A nanobody against an MTH1187 family thiamine-binding protein

The target is an MTH1187 family thiamine-binding protein from Nitrososphaerota, or possibly one domain of it: MITAEISLVHVGSRSGTSMSKEIAIAFDAISGIKDLRATLTPLGTQIQSNSMVDILNAINIAHEAVKSSGIKRIISIVHIDERLDKEQNLDQKVDSVINKLK

The starting binder is a nanobody, numbered sequentially along its chain rather than by an antibody scheme: QVQLQESGGGLVQAGGSLRLSCAASGSISNVFMNGWYRQAPGKEREFVAGILRRGLLIYADSVKGRFTISRDNAKNTVYLQMNSLKPEDTAVYYCAVLAVRRLPGTRGLRVPITYWGQGTQVTVSS

Predicted structure:
């Protein structure tokens, strides 16, 4: 299981300081991908898949979707966690910590 | 195979209104946005309006408050209502469908794809 987070930052021509429209565009595009789980968080979009190719596809699709809405420059930060010794999904990462706090 | 056909373009005086329609033949899976774009002579094609799969509406700043995008899923048709038209709105208007397509012969590789209509001319005279 590979887990990742993509945080979109753009330097664009759209007015205002809000990026919520661009984040919504990217999230909607990513969440339509079969066999990929996507979760919206305050700081970005978290994704998980059994395939590194699917993680990279999601990043590419996020950028292409945002560009299609008229944005001329995109900066993104991507964090990828590939754990080879154990299967672990996004929920289990949180549960592992919660269980230590008993 | 998907084909997109725009209609409703024409000549109109400034301050007037037009309604563009985009009818799709066939079905497209994994659509994330239906959009309208325009291209004026000597300029690059620019985004005008979009409607996301979940219904969020996006407008370019230059048309916000004047244009309204809508979708009739039963008719497989997307509309652009254009009010308070200005000479600078003169362009060829294209509808588009933005989707994610699985590439054949790959192990689940997916790419974005855009389907374009043929375009309809909108001319706004002063």
């Amino acid at each position: 299981m590979i887990t990742a987070e993509i945080s979109l930052v753009h330097v664009g021509s759209r007015s205002g300081t809000s990026m919520s429209k661009e984040i919504a565009i990217a999230f909607d595009a990513i969440s339509g991908i079969k066999d990929l789980r996507a979760t919206l968080t305050p700081l970005g979009t978290q994704i998980q898949s059994n395939s590194m190719v699917d993680i990279l596809n999601a990043i590419n699709i996020a950028h292409e979707a945002v560009k299609s809405s008229g944005i001329k420059r995109i900066i993104s930060i991507v964090h990828i966690d590939e754990r080879l010794d154990k299967e672990q999904n996004l929920d289990q990462k949180v549960d592992s910590v919660i269980n230590k706090l008993k | 195979q998907v084909q997109l056909q725009e209609s409703g373009g024409g000549l109109v005086q400034a301050g007037g209104s037009l309604r563009l329609s985009c009818a799709a033949s066939g079905s497209i899976s994994n659509v994330f946005m239906n959009g309208w774009y325009r291209q004026a002579p000597g300029k690059e094609r620019e985004f005008v309006a979009g409607i996301l799969r979940r219904g969020l509406l996006i407008y370019a700043d230059s048309v916000k408050g004047r244009f309204t995008i809508s979708r009739d899923n039963a008719k497989n048709t997307v509309y652009l209502q254009m009010n308070s038209l200005k000479p600078e709105d003169t362009a060829v208007y294209y509808c588009a469908v933005l989707a994610v397509r699985r590439l054949p012969g790959t192990r689940g590789l997916r790419v974005p794809i855009t389907y374009w209509g043929q375009g309809t001319q909108v001319t706004v005279s002063s």

The site lies mainly on two helical stretches of the target, one bearing Lys21, Ile25, Asp28 and Ala29, the other Ile61, Glu64, Ala65, Ser68 and Ser69. The nanobody meets them with its three CDR loops and part of its framework. Every structure and binding effect here comes from computation, with nothing measured. Each mutant is compared with the template, the best design so far, and all swaps are in the binder.

We begin with leucine in place of Pro112, in CDR3, and the mutant ranks better. Proline rests against the target's Glu64, while leucine reaches Ala65 as well. A longer nonpolar side chain probably covers this part of the helix more fully. The binder's Phe32 also gains contact with the target's Ile25 and Asp28, although a hydrogen bond to Asp28 and a contact with Ser68 are lost elsewhere. Leu112 joins the template.

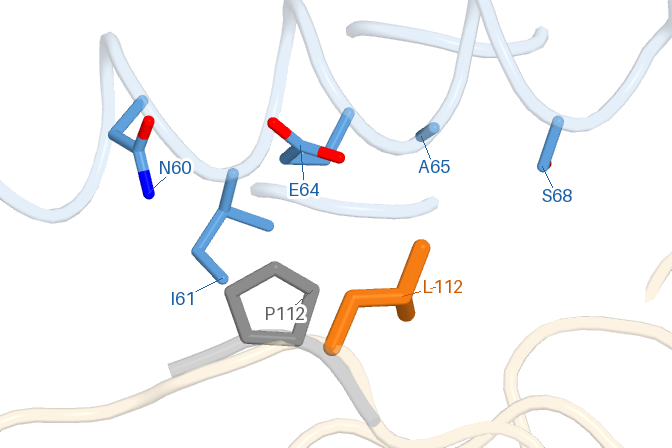
Leucine in place of Pro112 near the target's Glu64 and Ala65, with the old side chain gray, the new one orange and target residues blue. Here and below, any dashes link polar atoms that lie close in one sampled model; only those that persist from model to model count as bonds in the text.

Next come leucine in place of Phe32, in CDR1, and asparagine in place of Leu112. The calculation strongly disfavors the pair. In the template, Phe32 spans the target's Ile25, Asp28, Ala29 and Ala65, and Leu112 covers Glu64 and Ala65. The mutant cannot be placed reliably, so we can only suspect that weakening two nonpolar contacts together is too much.

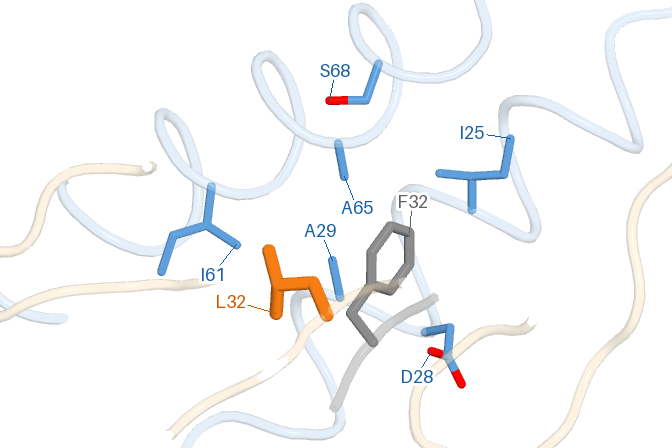
Leucine in place of Phe32, with the target's Ile25, Asp28, Ala29 and Ala65.

With isoleucine in place of Phe32, aspartate in place of Met33 and alanine in place of Leu112, the design ranks far worse. Again no trustworthy arrangement emerges. Two packing side chains shrink, and a charge appears where methionine grazed the target's Ser68. Any of these could be responsible.

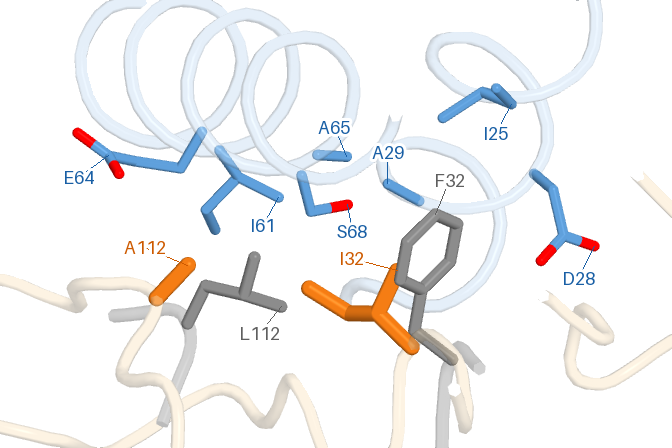
Isoleucine in place of Phe32 and alanine in place of Leu112, with the target's Ile25, Ala29, Glu64 and Ala65.

Within CDR3, arginine in place of Gly108 and isoleucine in place of Arg110 are together predicted to be helpful. Glycine had no lasting contact, whereas Arg108 forms a salt bridge with the target's Asp54. Ile110 gives up hydrogen bonds to the target's Lys34 and Asn57, but lies against Ile33, Asp54 and Asn57. Moving the positive charge toward an acid and away from Lys34 makes chemical sense, though we cannot divide the credit. Both swaps are carried forward.

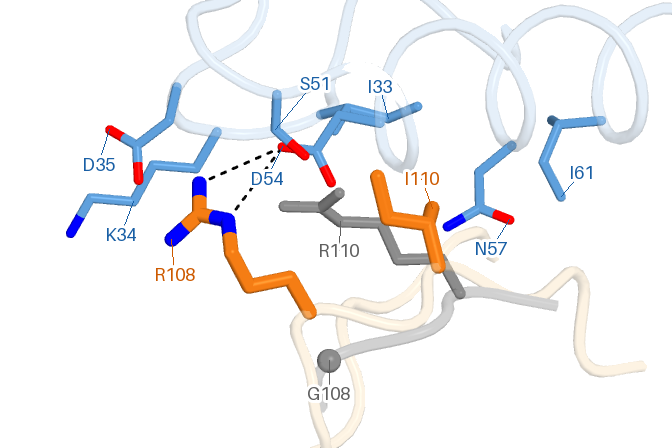
Arginine in place of Gly108 and isoleucine in place of Arg110, with the target's Ile33, Lys34, Asp54 and Asn57.

Now take valine in place of Met33 and glycine in place of Val111. This mutant ranks far worse. The original residues only brush the target, at Ser68 and Ile61 respectively, and the mutant has no dependable binding geometry. Such light contacts do not explain the loss. Perhaps the loops change shape, since glycine loosens a backbone and valine branches close to it.

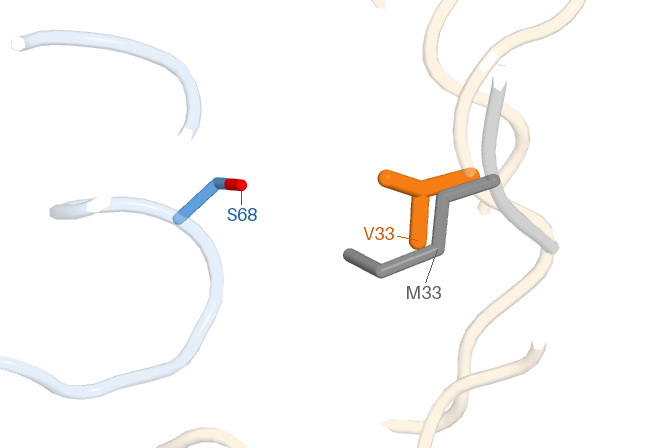
Valine in place of Met33 near the target's Ser68, with the mutant laid onto the template's pose.

Lysine in place of Arg108 is predicted to be harmless, with no gain either. The salt bridge to the target's Asp54 disappears, and lysine only skims Asp54 and Asn57. That particular bridge therefore seems dispensable, at least while the positive charge remains. The template keeps arginine.

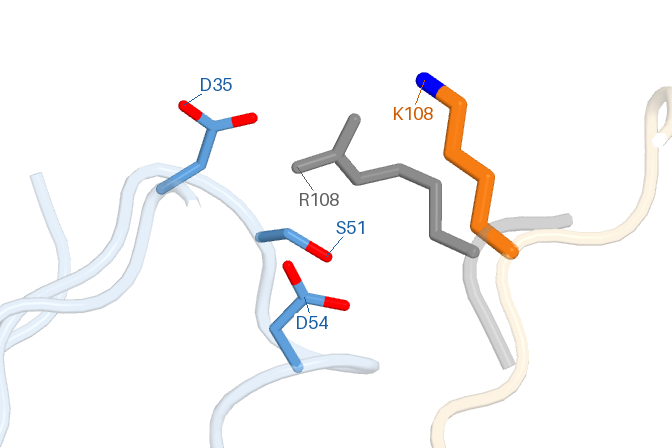
Lysine in place of Arg108, with the target's Asp35, Ser51 and Asp54.

The next mutant has aspartate in place of Leu56 and threonine in place of Leu57, both in CDR2, plus histidine in place of Ile110. The calculation favors it. Position 56 loses its contact with the target's Lys21, but position 57, which hardly met that lysine before, now hydrogen-bonds to it through the backbone. His110 sits against the target's Ile33 and Lys34 and restores the hydrogen bonds to Lys34 and Asn57. A ring that can both pack and hydrogen-bond plausibly suits this partly polar spot, though no swap is tested alone. The binder's Met33 also settles onto the target's Ser69. All three swaps enter the template.

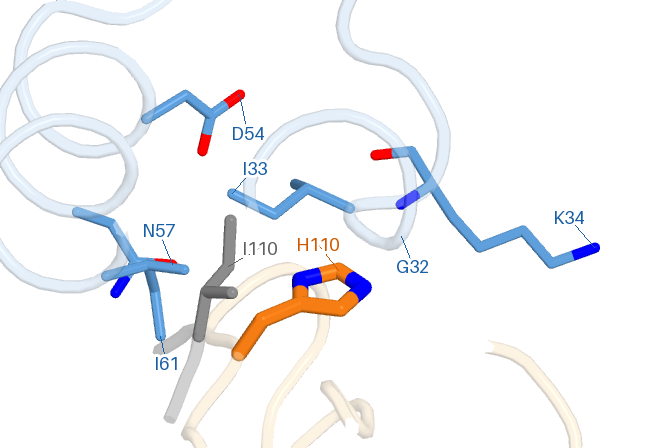
Histidine in place of Ile110, with the target's Ile33, Lys34 and Asn57.

Methionine in place of Phe32, with valine in place of Ile58 in CDR2, ranks worse. Methionine reaches the same four target residues as phenylalanine. The shorter valine keeps the target's Lys21 but loses Arg14 and Ile25. That lost packing may be the cost, or a flexible chain may fill the space at position 32 less well than a flat ring.

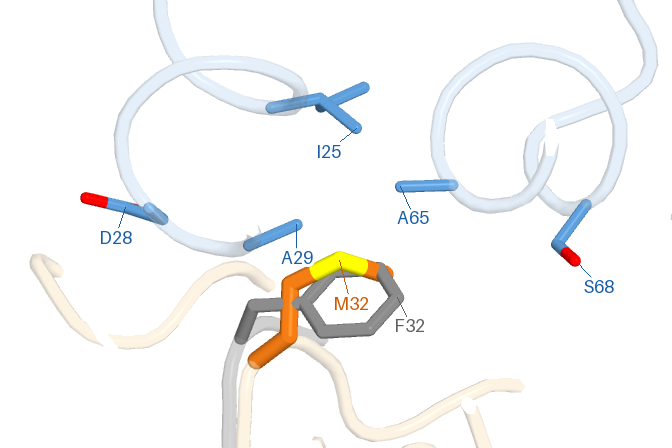
Methionine in place of Phe32, with the target's Ile25, Asp28, Ala29 and Ala65.

Asparagine in place of Met33, on its own, is predicted to be harmful. Methionine lies across the target's Ser68 and Ser69, while asparagine makes only glancing contact with Ser68. Although serines are polar, what seems to count here is a side chain long enough to cover them.

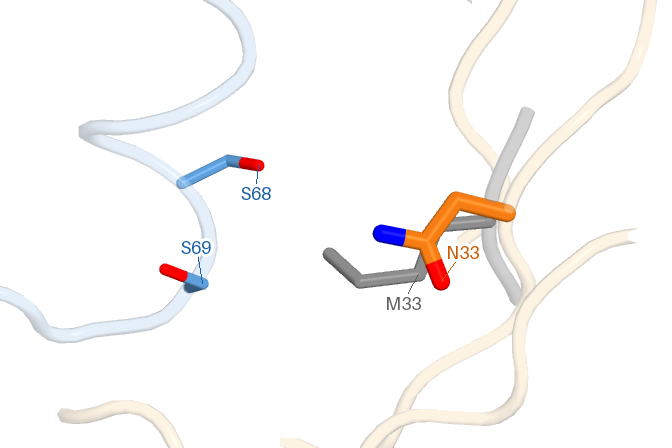
Asparagine in place of Met33, with the target's Ser68 and Ser69.

When we put threonine in place of Val111, the ranking is essentially unchanged. Both residues sit at the margin of the target's Ile61. They have nearly the same branched shape, and the added hydroxyl apparently matters little at so loose a contact. Valine stays.

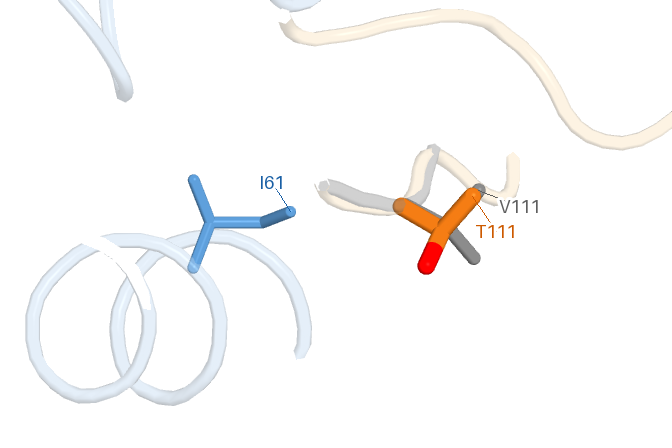
Threonine in place of Val111, beside the target's Ile61.

Glycine in place of Arg108, proline in place of His110 and proline in place of Leu112 are together disfavored by the calculation. Position 108 lets go of the target's Asp54. Pro110 keeps the target's Ile33 and the backbone hydrogen bond to Asn57, but loses Lys34, and Pro112 retreats from Ala65. The earlier single swap at 112 suggests that this reversal accounts for some of the loss.

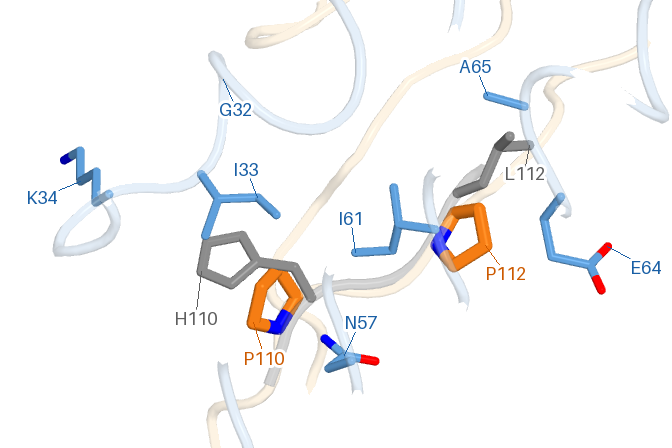
Proline in place of both His110 and Leu112, with the target's Ile33, Lys34, Asn57, Glu64 and Ala65.

Threonine in place of Leu98, in CDR3, ranks far worse. Leucine scarcely meets the target's Ser68, and threonine has no persistent contact. Elsewhere the binder's Ile58 slips off the target's Lys21, while a few new contacts form. These changes hardly explain so large a drop. One possibility is that Leu98 supports the binder's own loops.

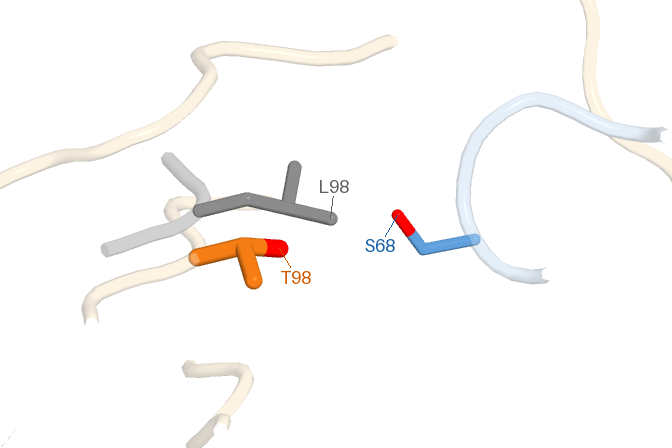
Threonine in place of Leu98, near the target's Ser68.

Consider alanine in place of Phe32, asparagine in place of Arg53 in CDR2, and aspartate in place of Ile58. The combination is predicted to be very harmful. Of phenylalanine's four target partners, alanine retains only Ala29. Asn53 trades a salt bridge with the target's Asp28 for a backbone hydrogen bond. Asp58 gains a salt bridge with the target's Lys21 but abandons Arg14 and Ile25. The new ion pair apparently cannot make up for the combined losses.

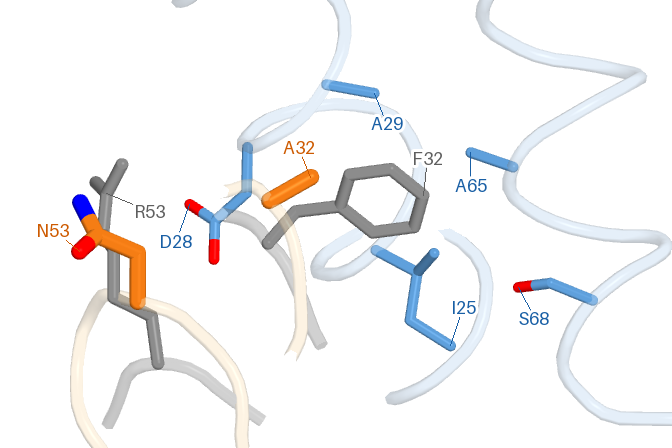
Alanine in place of Phe32 and asparagine in place of Arg53, with the target's Ile25, Asp28, Ala29 and Ala65.

With tyrosine in place of Phe32 and glutamine in place of Thr57, the mutant ranks about level with the template. Tyrosine preserves all the ring's contacts and adds a hydrogen bond to the target's Ser68, without evident benefit. Glutamine keeps the bond to the target's Lys21, as we might expect of one made by the backbone. Neither swap is kept.

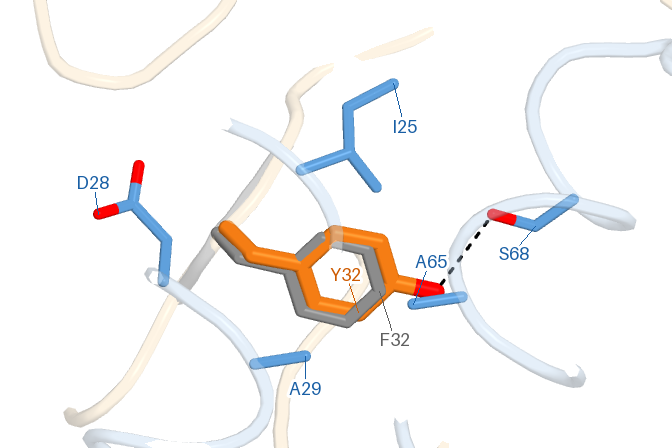
Tyrosine in place of Phe32, with the target's Ile25, Asp28, Ala29, Ala65 and Ser68.

Leucine in place of Phe32, this time alone, ranks worse. It holds the target's Asp28 and Ala29 but loses Ile25 and Ala65, so it no longer bridges the two helices. Being nonpolar is apparently insufficient without the ring's reach. The drop is smaller than when this swap came with Asn112, although the template has changed since then.

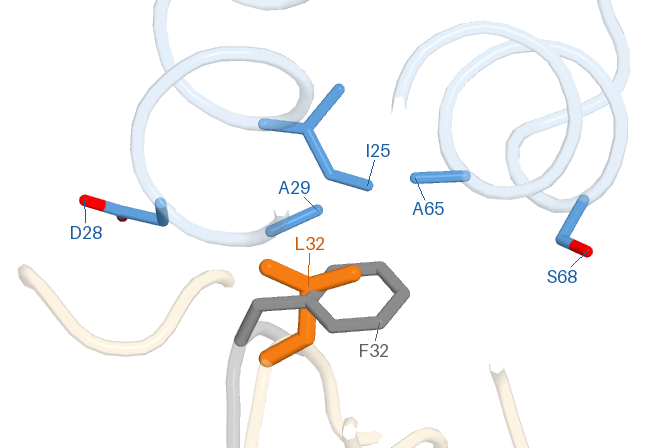
Leucine in place of Phe32, with the target's Ile25, Asp28, Ala29 and Ala65.

Glutamate in place of Tyr59, in CDR2, is predicted to be harmless but no improvement. Both residues are at the fringe of the target's Arg14, and no salt bridge forms. An opposite charge seems to offer little at this distance, and tyrosine remains.

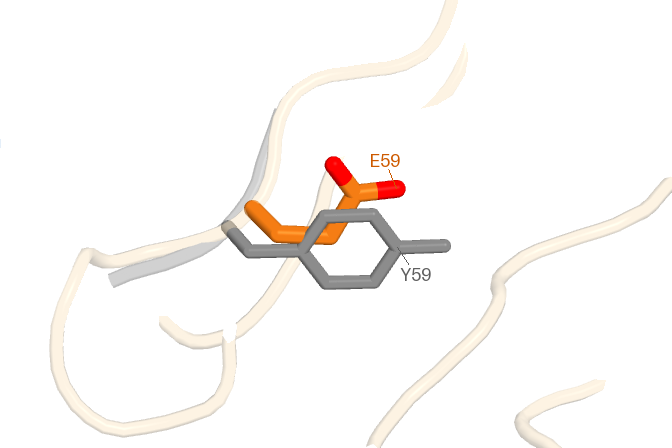
Glutamate in place of Tyr59, with no target residue close enough to be drawn.

In CDR1, aspartate in place of Asn30 and serine in place of Phe32 are disfavored by the calculation. Position 30 exchanges contact with the target's Gly32 for a salt bridge to Lys34. Serine, however, makes only faint contact with the target's Asp28 and Ala29. Given the leucine result, the missing ring is the likelier cause, and the value of Asp30 alone is unknown.

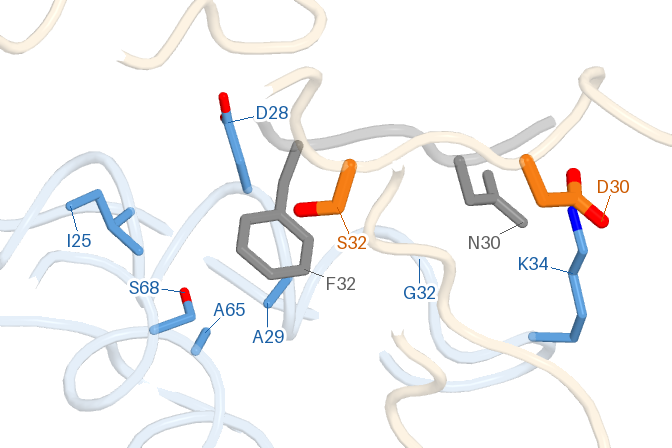
Aspartate in place of Asn30 and serine in place of Phe32, with the target's Asp28, Ala29, Gly32 and Lys34.

The best design overall carries Asp56, Thr57, Arg108, His110 and Leu112. It ranks far better than the start, and its interface is predicted with confidence. Its sequence is: QVQLQESGGGLVQAGGSLRLSCAASGSISNVFMNGWYRQAPGKEREFVAGILRRGDTIYADSVKGRFTISRDNAKNTVYLQMNSLKPEDTAVYYCAVLAVRRLPGTRRLHVLITYWGQGTQVTVSS

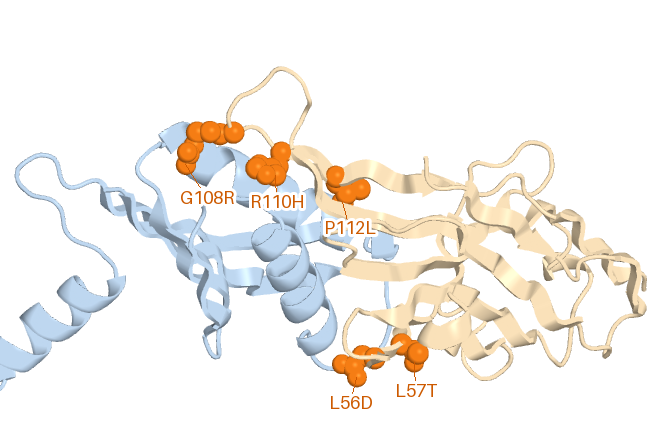
The final complex, with the target pale blue, the binder pale orange and the side chains that differ from the start as orange spheres.

So what does this target want? The predictions favor an aromatic ring at binder position 32, phenylalanine or tyrosine, spanning the target's Ile25, Ala29 and Ala65. Around it they favor sizable nonpolar side chains: Leu112 on the target's Glu64 and Ala65, Met33 on its Ser68 and Ser69, and probably Ile58 on its Ile25. The binder's Leu98 is worth keeping despite its slight contact.

Among the polar contacts, the best design pairs its Arg53 and Arg54 with the target's Asp28, and its Arg108 with Asp54, though lysine serves equally at 108. His110 hydrogen-bonds to the target's Lys34 and Asn57, and the backbone at binder position 57 to Lys21. These are features of the favored design whose separate worth is unproven, as are the framework hydrogen bonds from Tyr37 to the target's Ser68 and from Asp61 to its Ser15.

Binder positions 59 and 111 tolerate glutamate and threonine, respectively. What the predictions advise against is shrinking the central nonpolar side chains, replacing them with small polar ones, or giving up their packing for a new salt bridge.